# Designing a minibinder against a *Pseudomonas* exonuclease

## The starting design

The target is an exonuclease from *Pseudomonas*, and the chain used here may be only one domain of it. The binder is a 77-residue minibinder. No assay stands behind this account: every structure, and every effect on binding, is computed by a model.

Target sequence: MVQNLIDKTGADEALLVFSDKVNWRKAVLPTYKHNRSKTVQPLLRSHLTAWAQETFPSISKPTLEGDDVCGILLTRARKFGEEIVVASIDKDFKTVPGHHYNFNTDTFFEVTEEEADYWHLYQTLMGDTTDGYSGCPGVGPVAAKRLLDKSPTWGTVVAAFDKAGLCEEEALVQARVARILRASDYDFKNQQVKLWTP

Starting design: MKVEFKDLNGEIRPMTEEEEKEFEDILGINVIRIRPKDYEEKGIIKASPEFYKKLMDMTDEELDKLIEEKKKEKAKQ

This is the structural model for those sequences.
């Protein structure tokens, strides 16, 4: 699998990226991923993780999910005039600008910063009940797209939450947990998340 | 380097289909493509998995200094 990803992306080498046990989002919203189903084979999963980390170049960062590290690196590499490709099956990566490869659907796609910002606001409205954040009550996919196609701004999101009887602070909690981090969302000196602000 | 899977019992063998599916689920996400040869000619710094790991640890000031040093070296050529 890993060698096939290297071959398909045209890369010479790969860096595997793993999630930390601690997730910064749970400090923002305690219900985040609280009740998510777990595999029943924990010994196999632990062995596969340890083997991968001993076998391939790999990284994890305290408090970050794997997708956060990828988002930070994808957007930070731009300072060098470099483009890296994040290979992931996670559909939420359209909230991060850059070059992506979904190895489950065998698709390459590029996301502009404007597109990524749109999808970040969309995901804020939609939420993800499986991941324990609800988004904006009463707003489904059609309504979210209609609102944002008309005006893709934070003000649009706040107005939708206000109509549902919720304040901007509640909308901000949703936007923060929905955000896959970019380089601008990380304090590299203190090694800490910078919570998103509109 | 040739990659060999070592199972729970310490035996070297190919992964089973179940193990491959579980491994894909664990990764779920994240391989960063690195093309050092192409980026050496276009970029300021040689890219490698180890450099991208360091990139997570550098301050913005350290990164900016590194970029400036490489620009000065290129200008002298």
């Amino acid at each position: 699998m890993v060698q096939n990803l290297i071959d398909k992306t045209g890369a010479d080498e790969a860096l595997l990226v793993f999630s930390d046990k601690v997730n910064w989002r749970k400090a923002v919203l305690p219900t985040y991923k609280h009740n998510r189903s777990k595999t029943v084979q924990p010994l196999l999963r632990s062995h596969l993780t340890a083997w991968a980390q001993e076998t391939f170049p790999s990284i994890s960062k305290p408090t970050l999910e794997g997708d956060d590290v990828c988002g930070i690196l994808l957007t930070r590499a731009r300072k060098f005039g470099e483009e890296i490709v994040v290979a992931s099956i996670d559909k939420d990566f359209k909230t991060v600008p850059g070059h992506h490869y979904n190895f489950n659907t065998d698709t390459f796609f590029e996301v502009t910063e404007e597109e990524a910002d749109y999808w970040h606001l969309y995901q804020t409205l939609m939420g993800d009940t499986t991941d324990g954040y609800s988004g904006c009550p009463g707003v489904g996919p059609v309504a979210a797209k209609r609102l944002l196609d008309k005006s893709p701004t934070w003000g649009t999101v706040v107005a939708a939450f206000d109509k549902a009887g919720l304040c901007e602070e509640e909308a901000l909690v949703q936007a923060r947990v929905a955000r896959i981090l970019r380089a601008s969302d990380y304090d590299f000196k203190n090694q800490q998340v910078k919570l998103w602000t509109p | 380097m040739k990659v060999e899977f070592k199972d729970l019992n310490g035996e070297i063998r190919p992964m089973t289909e179940e193990e491959e599916k579980e491994f894909e689920d664990i990764l779920g996400i994240n391989v960063i493509r690195i093309r050092p040869k192409d980026y050496e000619e276009k970029g300021i710094i040689k890219a490698s998995p180890e450099f991208y790991k360091k990139l997570m640890d550098m301050t913005d000031e350290e990164l900016d200094k590194l970029i400036e040093e490489k620009k000065k070296e290129k200008a002298k050529q």

The starting design touches the target through three regions. Its N-terminal loop and first helix lie along target helices: Val3 and Phe5 of the binder meet Trp51, and Glu22 forms a salt bridge with Arg45. A short binder strand, beginning near residue 32, runs beside the target's strands. The second and third helices cover another patch, where the binder's Leu55 and Met56 meet nonpolar residues including the target's Leu73, and its Asp57 and Asp60 pair with Lys61 and Arg76.

Each candidate below alters the working design, which is the best design so far. A candidate that ranks better becomes the working design; otherwise its edits are dropped.

## 1. Leu8Ala

The edit is Leu8Ala, in the N-terminal loop, and predicted affinity is essentially unchanged. Leu8 rests against the target's His47, and the smaller Ala8 still does. That both side chains are nonpolar and keep this contact may be why so little changes. The working design stays as it is.

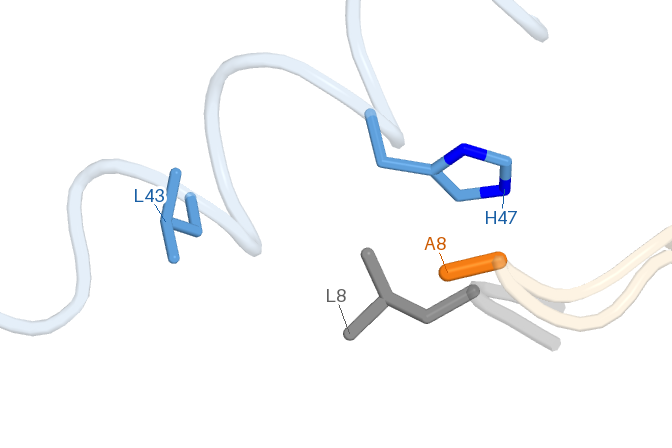
Close-up of Leu8Ala with target Leu43 and His47; the old side chain is gray, the new one orange and the target's residues blue. In every panel, a dashed line is a polar contact in that particular model; the description keeps to bonds found in a majority of the models.

## 2. Phe5Leu + Arg33Tyr + Asp57Ala

This candidate combines Phe5Leu, Arg33Tyr and Asp57Ala, and it ranks level with the working design. Leu5 keeps the target's Leu48 and Trp51 but loses His47. Ala57, on the second helix, gives up the salt bridge with Lys61. On the strand, Arg33 only grazes the target, whereas Tyr33 reaches Leu5, Ile6, Thr9, Ala11, Ala14, Val85 and Ala87. The gains and losses may offset one another, but the set cannot show which edit does what. None is kept.

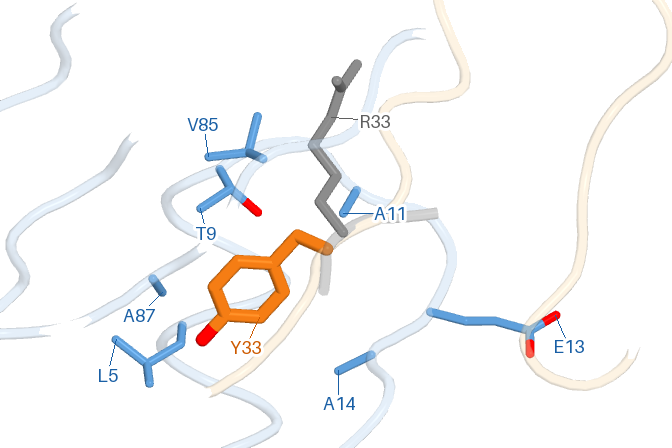
Close-up of Arg33Tyr with target Leu5, Thr9, Ala11, Glu13, Ala14, Val85 and Ala87.

## 3. Phe5Ala + Lys6Glu + Met56Glu

Here Phe5Ala, Lys6Glu and Met56Glu are made together, and predicted binding is far weaker. In the working design, Phe5 lies against the target's His47, Leu48 and Trp51, the backbone of Lys6 hydrogen-bonds to His47, and Met56 sits among Ile59, Lys61, Val69, Ile72 and Leu73. The model finds no pose for the candidate that can be trusted, so no new contacts can be read. A charged Glu56 is probably a poor match for so nonpolar a site, though the blame cannot be assigned to one edit. The set is rejected.

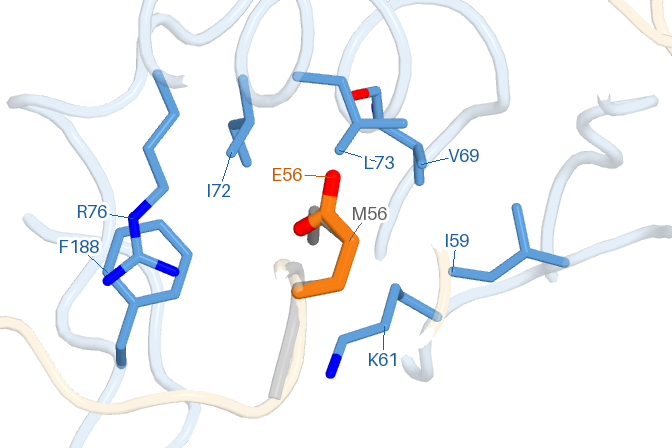
Close-up of Met56Glu with target Ile59, Lys61, Val69, Ile72, Leu73, Arg76 and Phe188.

## 4. Arg33Phe

The single edit is Arg33Phe, and the candidate ranks better. Arg33 makes only glancing contact with the target's Ala11, Glu13, Glu83 and Ile84. Phe33 settles against Leu15, Val17, Cys70, Leu73, Ile84 and Val86, and its backbone pairs with that of Leu15. A large nonpolar side chain likely suits these mostly nonpolar neighbors better than a charged one. The binder's Ile29 loses Asp67 and Phe93, evidently a tolerable cost. Arg33Phe is carried forward.

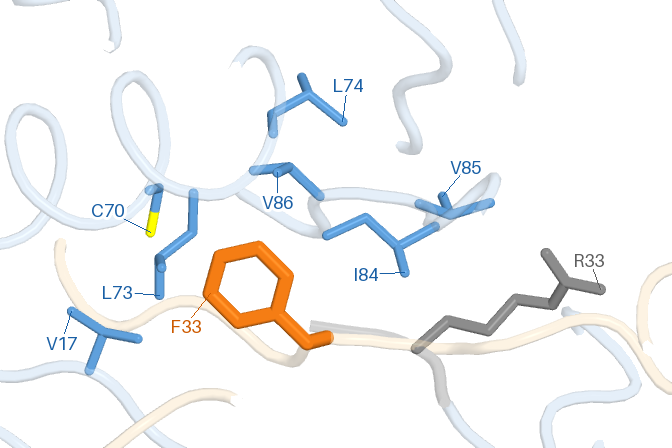
Close-up of Arg33Phe with target Val17, Cys70, Leu73, Leu74, Ile84, Val85 and Val86.

## 5. Glu22Thr

With Glu22Thr on the first helix, predicted affinity barely moves. Glu22 touches the target's Leu44, Arg45 and Leu48 and forms a salt bridge with Arg45. Thr22 keeps the two leucines but loses Arg45 altogether. In this pose the charge pair seems to add little on balance. The working design keeps Glu22.

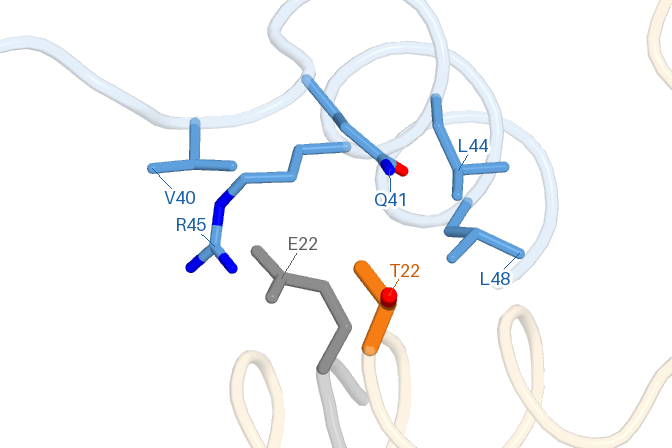
Close-up of Glu22Thr with target Val40, Gln41, Leu44, Arg45 and Leu48.

## 6. Phe23Trp + Arg35Gln + Lys37Tyr

Phe23Trp, Arg35Gln and Lys37Tyr leave predicted binding about where it was. On the first helix, Trp23 exchanges the target's Leu48 for Phe56 while keeping Trp51 and Ala52. Arg35 forms salt bridges with Asp12 and Glu82; Gln35 instead hydrogen-bonds to the backbone of Thr9 and rests against Val85. Lys37 pairs through its backbone with Gly10, a contact Tyr37 does not hold. New contacts may make up for the lost charge pairs, but the edits are not separated. All three are set aside.

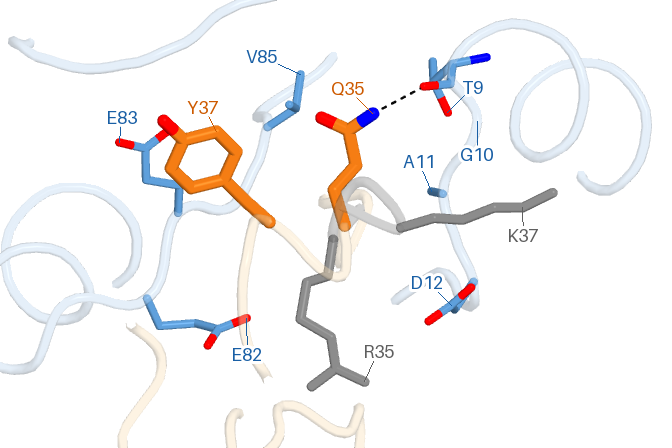
Close-up of Arg35Gln and Lys37Tyr with target Thr9, Gly10, Ala11, Asp12, Glu82, Glu83 and Val85.

## 7. Met1Ser + Phe51His + Asp57Leu

The edits Met1Ser, Phe51His and Asp57Leu produce no real change in rank. Ser1 loses Met1's contact with the target's Phe56. His51 still lies against Phe80, as Phe51 does, and adds a hydrogen bond to Glu82, plausibly because histidine is both aromatic and polar. Leu57 cannot form Asp57's salt bridge with Lys61 and merely brushes Lys61, Phe188 and Gln191. The working design carries on unaltered.

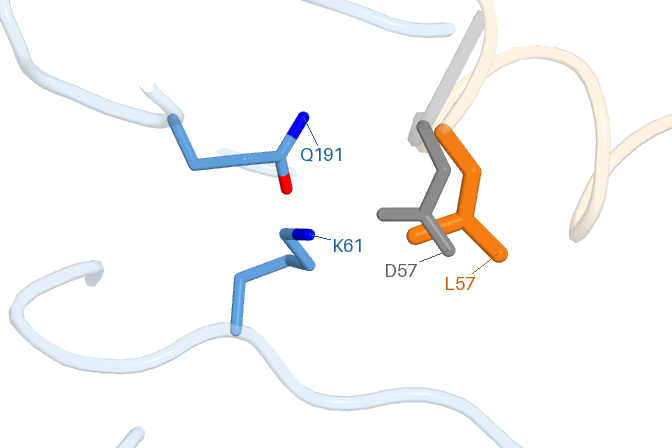
Close-up of Asp57Leu with target Lys61 and Gln191.

## 8. Val3Met + Ile32Thr + Thr59Trp

Val3Met, Ile32Thr and Thr59Trp together make predicted binding much weaker, and the binder shifts on the target. Met3 keeps the target's Thr55 and Phe56 but loses Trp51. Thr32 keeps Leu16 and the backbone pairing with Ala87 but loses Ala14. Thr59 touches only Lys189, while Trp59 spreads over Lys61, Leu64, Val69, Ile72, Leu73, Tyr186 and Phe188. So many new contacts do not explain a large loss; the bulk of Trp59 may displace the binder, but this set cannot prove it. None of the edits survives.

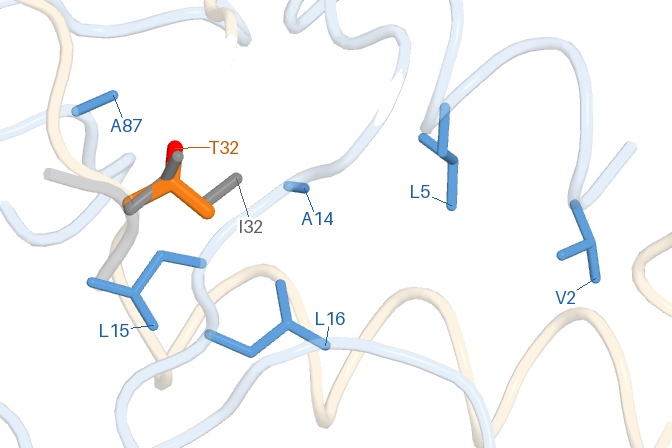
Close-up of Ile32Thr with target Val2, Leu5, Ala14, Leu15, Leu16 and Ala87.

## 9. Gly28Arg + Asn30Asp + Ile32Asn

This candidate joins Gly28Arg, Asn30Asp and Ile32Asn, and its predicted affinity increases. The pose shifts again. Gly28 offers only a backbone hydrogen bond to the target's Ser88; Arg28 lies against Phe103 and hydrogen-bonds to Asn104. Asn30 rests on Val17 and Phe18, whereas Asp30 forms a salt bridge with Arg45. Ile32 touches Ala14 and Leu16; Asn32 hydrogen-bonds to Asp67 and Ser88, meets Cys70 and Phe93, and pairs through its backbone with Val17. Polar and charged side chains probably suit these new partners, though credit belongs to the set. All three edits enter the working design.

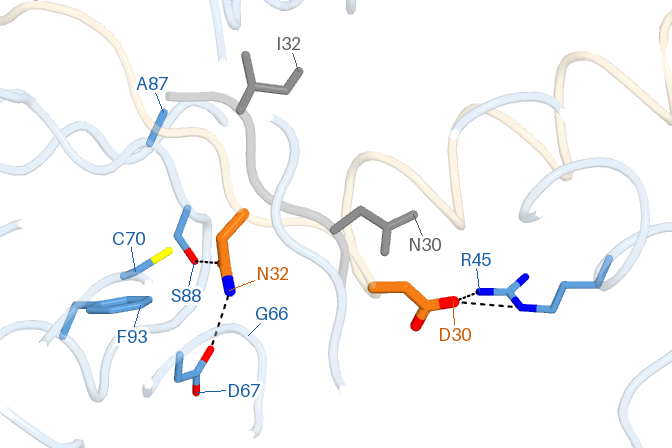
Close-up of Ile32Asn and Asn30Asp with target Arg45, Gly66, Asp67, Cys70, Ala87, Ser88 and Phe93, the old binder laid onto the new pose.

## 10. Leu55Thr

Leu55Thr, alone on the second helix, ranks far worse. Leu55 nestles against the target's Leu73, Arg76 and Ala77. Thr55 keeps the backbone hydrogen bond to Arg76 but touches only Phe80 with its side chain. The pose also moves, and the binder's Arg28 and Asp30 lose Asn104 and Arg45. A shorter, more polar residue likely fills this patch poorly. Leu55 remains.

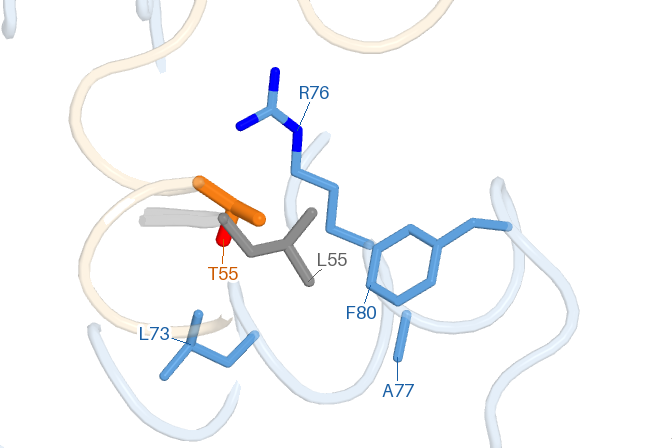
Close-up of Leu55Thr with target Leu73, Arg76, Ala77 and Phe80.

## 11. Ile34Val + Ser48Asp + Lys70Ala

With Ile34Val, Ser48Asp and Lys70Ala, predicted binding is stronger. Val34 keeps its backbone pairing with the target's Leu15 and its contact with Cys70 and Leu73, but gives up Val17 and Ile84. Residue 48 has no lasting contact in either form. Lys70 touches Phe80 and forms a salt bridge with Glu82; Ala70 does neither. Elsewhere the binder's Lys37 gains a salt bridge with Glu83, and Leu55 reaches Phe80. The edited positions touch the target less than before, so the contacts do not explain the gain. The whole set is carried forward.

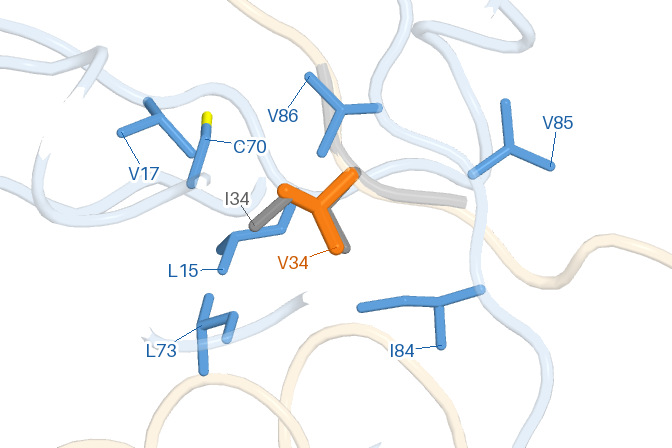
Close-up of Ile34Val with target Leu15, Val17, Cys70, Leu73, Ile84, Val85 and Val86.

## 12. Arg35Ile + Pro36Ile + Pro49Ala

Arg35Ile, Pro36Ile and Pro49Ala together bring no appreciable change in predicted affinity. Ile35 loses Arg35's hydrogen bond to the backbone of Thr9 but keeps the pairing with Val85 and lies against Thr9, Ala11, Val85 and Ala87. Ile36 gains backbone pairing with Asp12 and Glu13. Ala49 loses the target's Ala14 and Leu15, keeps Pro57 and adds Glu13. Added contacts on the strand may balance the losses. The working design is retained.

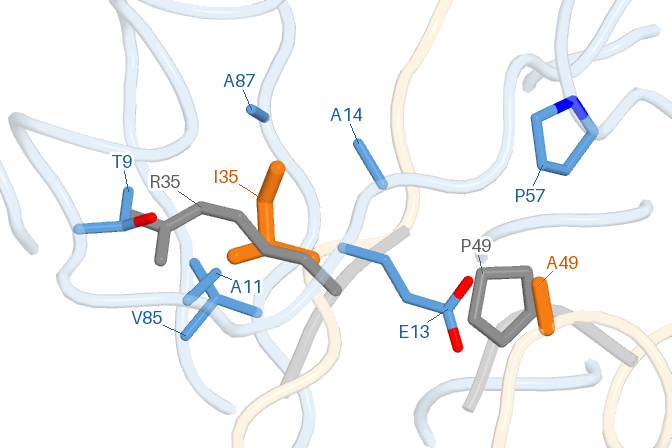
Close-up of Arg35Ile and Pro49Ala with target Thr9, Ala11, Glu13, Ala14, Pro57, Val85 and Ala87.

## 13. Phe5Met + Asp30Tyr + Arg35Tyr

The edits are Phe5Met, Asp30Tyr and Arg35Tyr, and the candidate ranks far worse, with a shifted pose. Met5 loses the target's His47. Tyr30 rests on Val17, but, being uncharged, it cannot replace Asp30's salt bridge with Arg45. Tyr35 barely meets Thr9 and Phe108, where Arg35 bonds to Thr9 and pairs with Val85. Lost polar contacts probably contribute, in shares that cannot be told apart. The set is discarded.

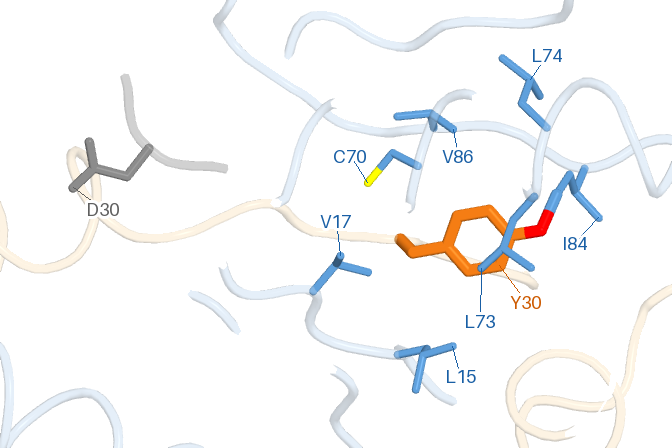
Close-up of Asp30Tyr with target Leu15, Val17, Cys70, Leu73, Leu74, Ile84 and Val86, the old binder laid onto the new pose.

## 14. Pro49Ala

Pro49Ala is now tried alone, and predicted affinity decreases sharply. The pose shifts, and Leu8 loses the target's Leu43. At the edited site, Ala49 trades Ala14 and Leu15 for Glu13 and keeps Pro57, exactly as it does in candidate 12, where rank holds steady. Local contacts therefore cannot explain the difference; Arg35Ile and Pro36Ile may compensate there. Pro49 stays.

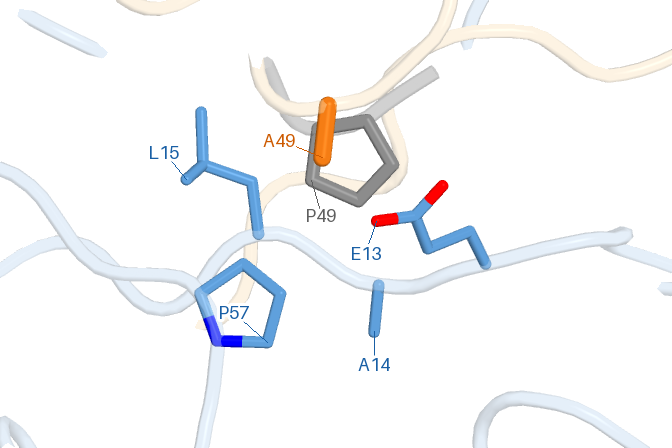
Close-up of Pro49Ala with target Glu13, Ala14, Leu15 and Pro57.

## 15. Leu27Val + Asn32Leu + Phe33Tyr

Leu27Val, Asn32Leu and Phe33Tyr make predicted binding much weaker, and the binder moves. Val27 swaps the target's Leu5 for Met1 and Phe18. Leu32 loses the hydrogen bonds to Asp67 and Ser88 and turns up against Leu73 and Ile84. Tyr33 retains only Ala14 of the six residues Phe33 touches. A nonpolar Leu32 cannot replace Asn32's side-chain hydrogen bonds, which may be part of the cause. The working design is unchanged.

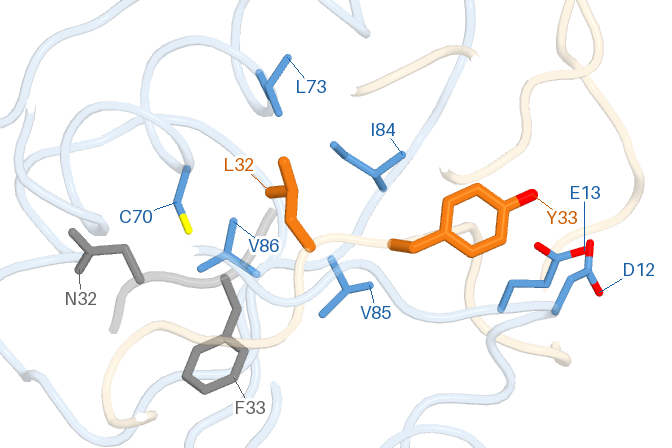
Close-up of Phe33Tyr and Asn32Leu with target Asp12, Glu13, Cys70, Leu73, Ile84, Val85 and Val86, the old binder laid onto the new pose.

## 16. Glu4Tyr + Phe5Leu + Tyr39Arg

Glu4Tyr, Phe5Leu and Tyr39Arg cost the candidate heavily in rank. Tyr4 loses the backbone hydrogen bond to the target's Trp51, and Leu5 keeps Trp51 but not His47 or Leu48. Residue 39 has only slight contact either way. The neighboring Asp7 also loses its backbone bond to His47. The smaller, non-aromatic Leu5 may hold the loop less well, but the edits are not isolated. None is adopted.

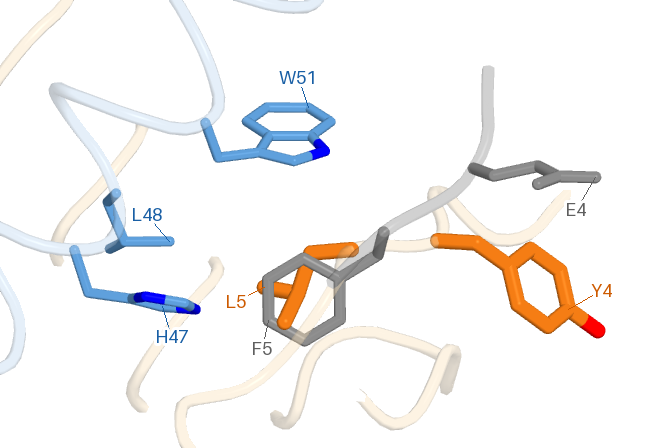
Close-up of Phe5Leu and Glu4Tyr with target His47, Leu48 and Trp51.

## 17. Val3Tyr + Ile26Tyr + Arg35Ile

With Val3Tyr, Ile26Tyr and Arg35Ile, predicted binding is again far weaker. Tyr3 leaves the target's Trp51 and Thr55 for Phe56. Tyr26 loses Leu48 but gains Phe18 and a hydrogen bond to Thr49. Ile35 keeps its pairing with Val85 and loses the side-chain bond to Thr9. The larger tyrosines may fit poorly, yet the contacts do not settle the matter. The edits are dropped.

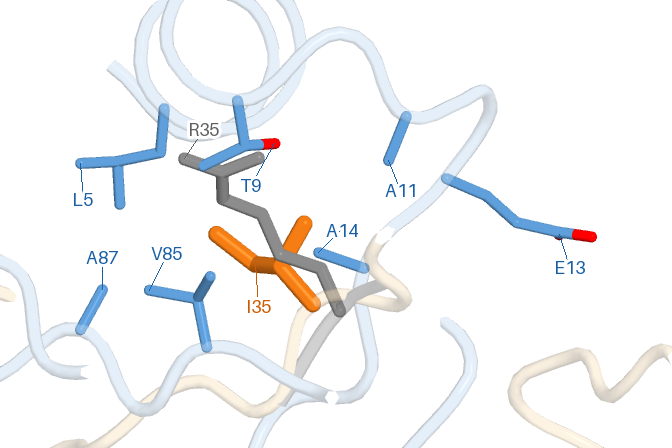
Close-up of Arg35Ile with target Leu5, Thr9, Ala11, Glu13, Ala14, Val85 and Ala87.

## The final design

The best design overall is the working design from candidate 11. It carries Gly28Arg, Asn30Asp, Ile32Asn, Arg33Phe, Ile34Val, Ser48Asp and Lys70Ala, and its predicted binding is far stronger than the starting design's.

Final design: MKVEFKDLNGEIRPMTEEEEKEFEDILRIDVNFVRPKDYEEKGIIKADPEFYKKLMDMTDEELDKLIEEAKKEKAKQ

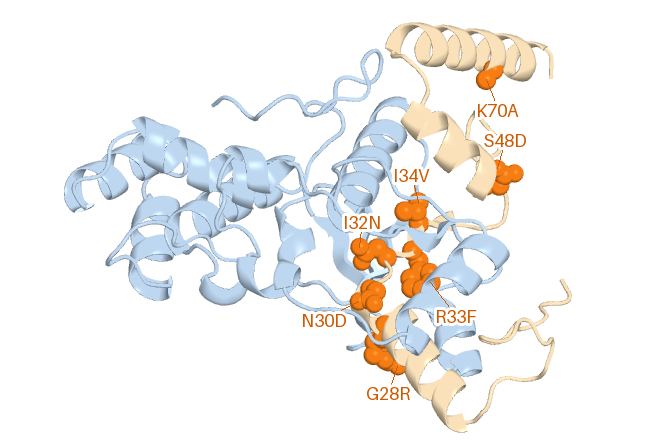
The whole final complex, with the target pale blue, the binder pale orange and the side chains that differ from the start shown as orange spheres.

## What this target wants from a binder

The firmest lessons come from edits made alone. The predictions favor a large nonpolar side chain at position 33, where phenylalanine outranks arginine; tyrosine brings no gain in one set and accompanies a large loss in another. They favor leucine at 55, against the target's Leu73, Arg76 and Ala77, and disfavor threonine there. Proline is favored at 49, although alanine is tolerated alongside Arg35Ile and Pro36Ile.

Other lessons rest on combined edits. Arginine at 28, aspartate at 30 and asparagine at 32 rise together, matching the target's Asn104, Arg45, and Asp67 with Ser88. Tyrosine at 30 and leucine at 32 each appear in sets that fall far. Near Trp51, valine at 3 and phenylalanine at 5 look worth keeping, though leucine at 5 passes without loss in one early set. A nonpolar residue at 56 suits its surroundings, and a negative charge there is best avoided.

Not every contact carries equal weight. Losing the salt bridge at 22 costs little in the earlier pose, and so does losing the one at 57 within two sets. Arginine at 35 is replaceable in some sets but not in others. The predictions favor matching each side chain to its neighbors over simply adding contacts: the tryptophan at 59 gains many, yet its set ranks far worse.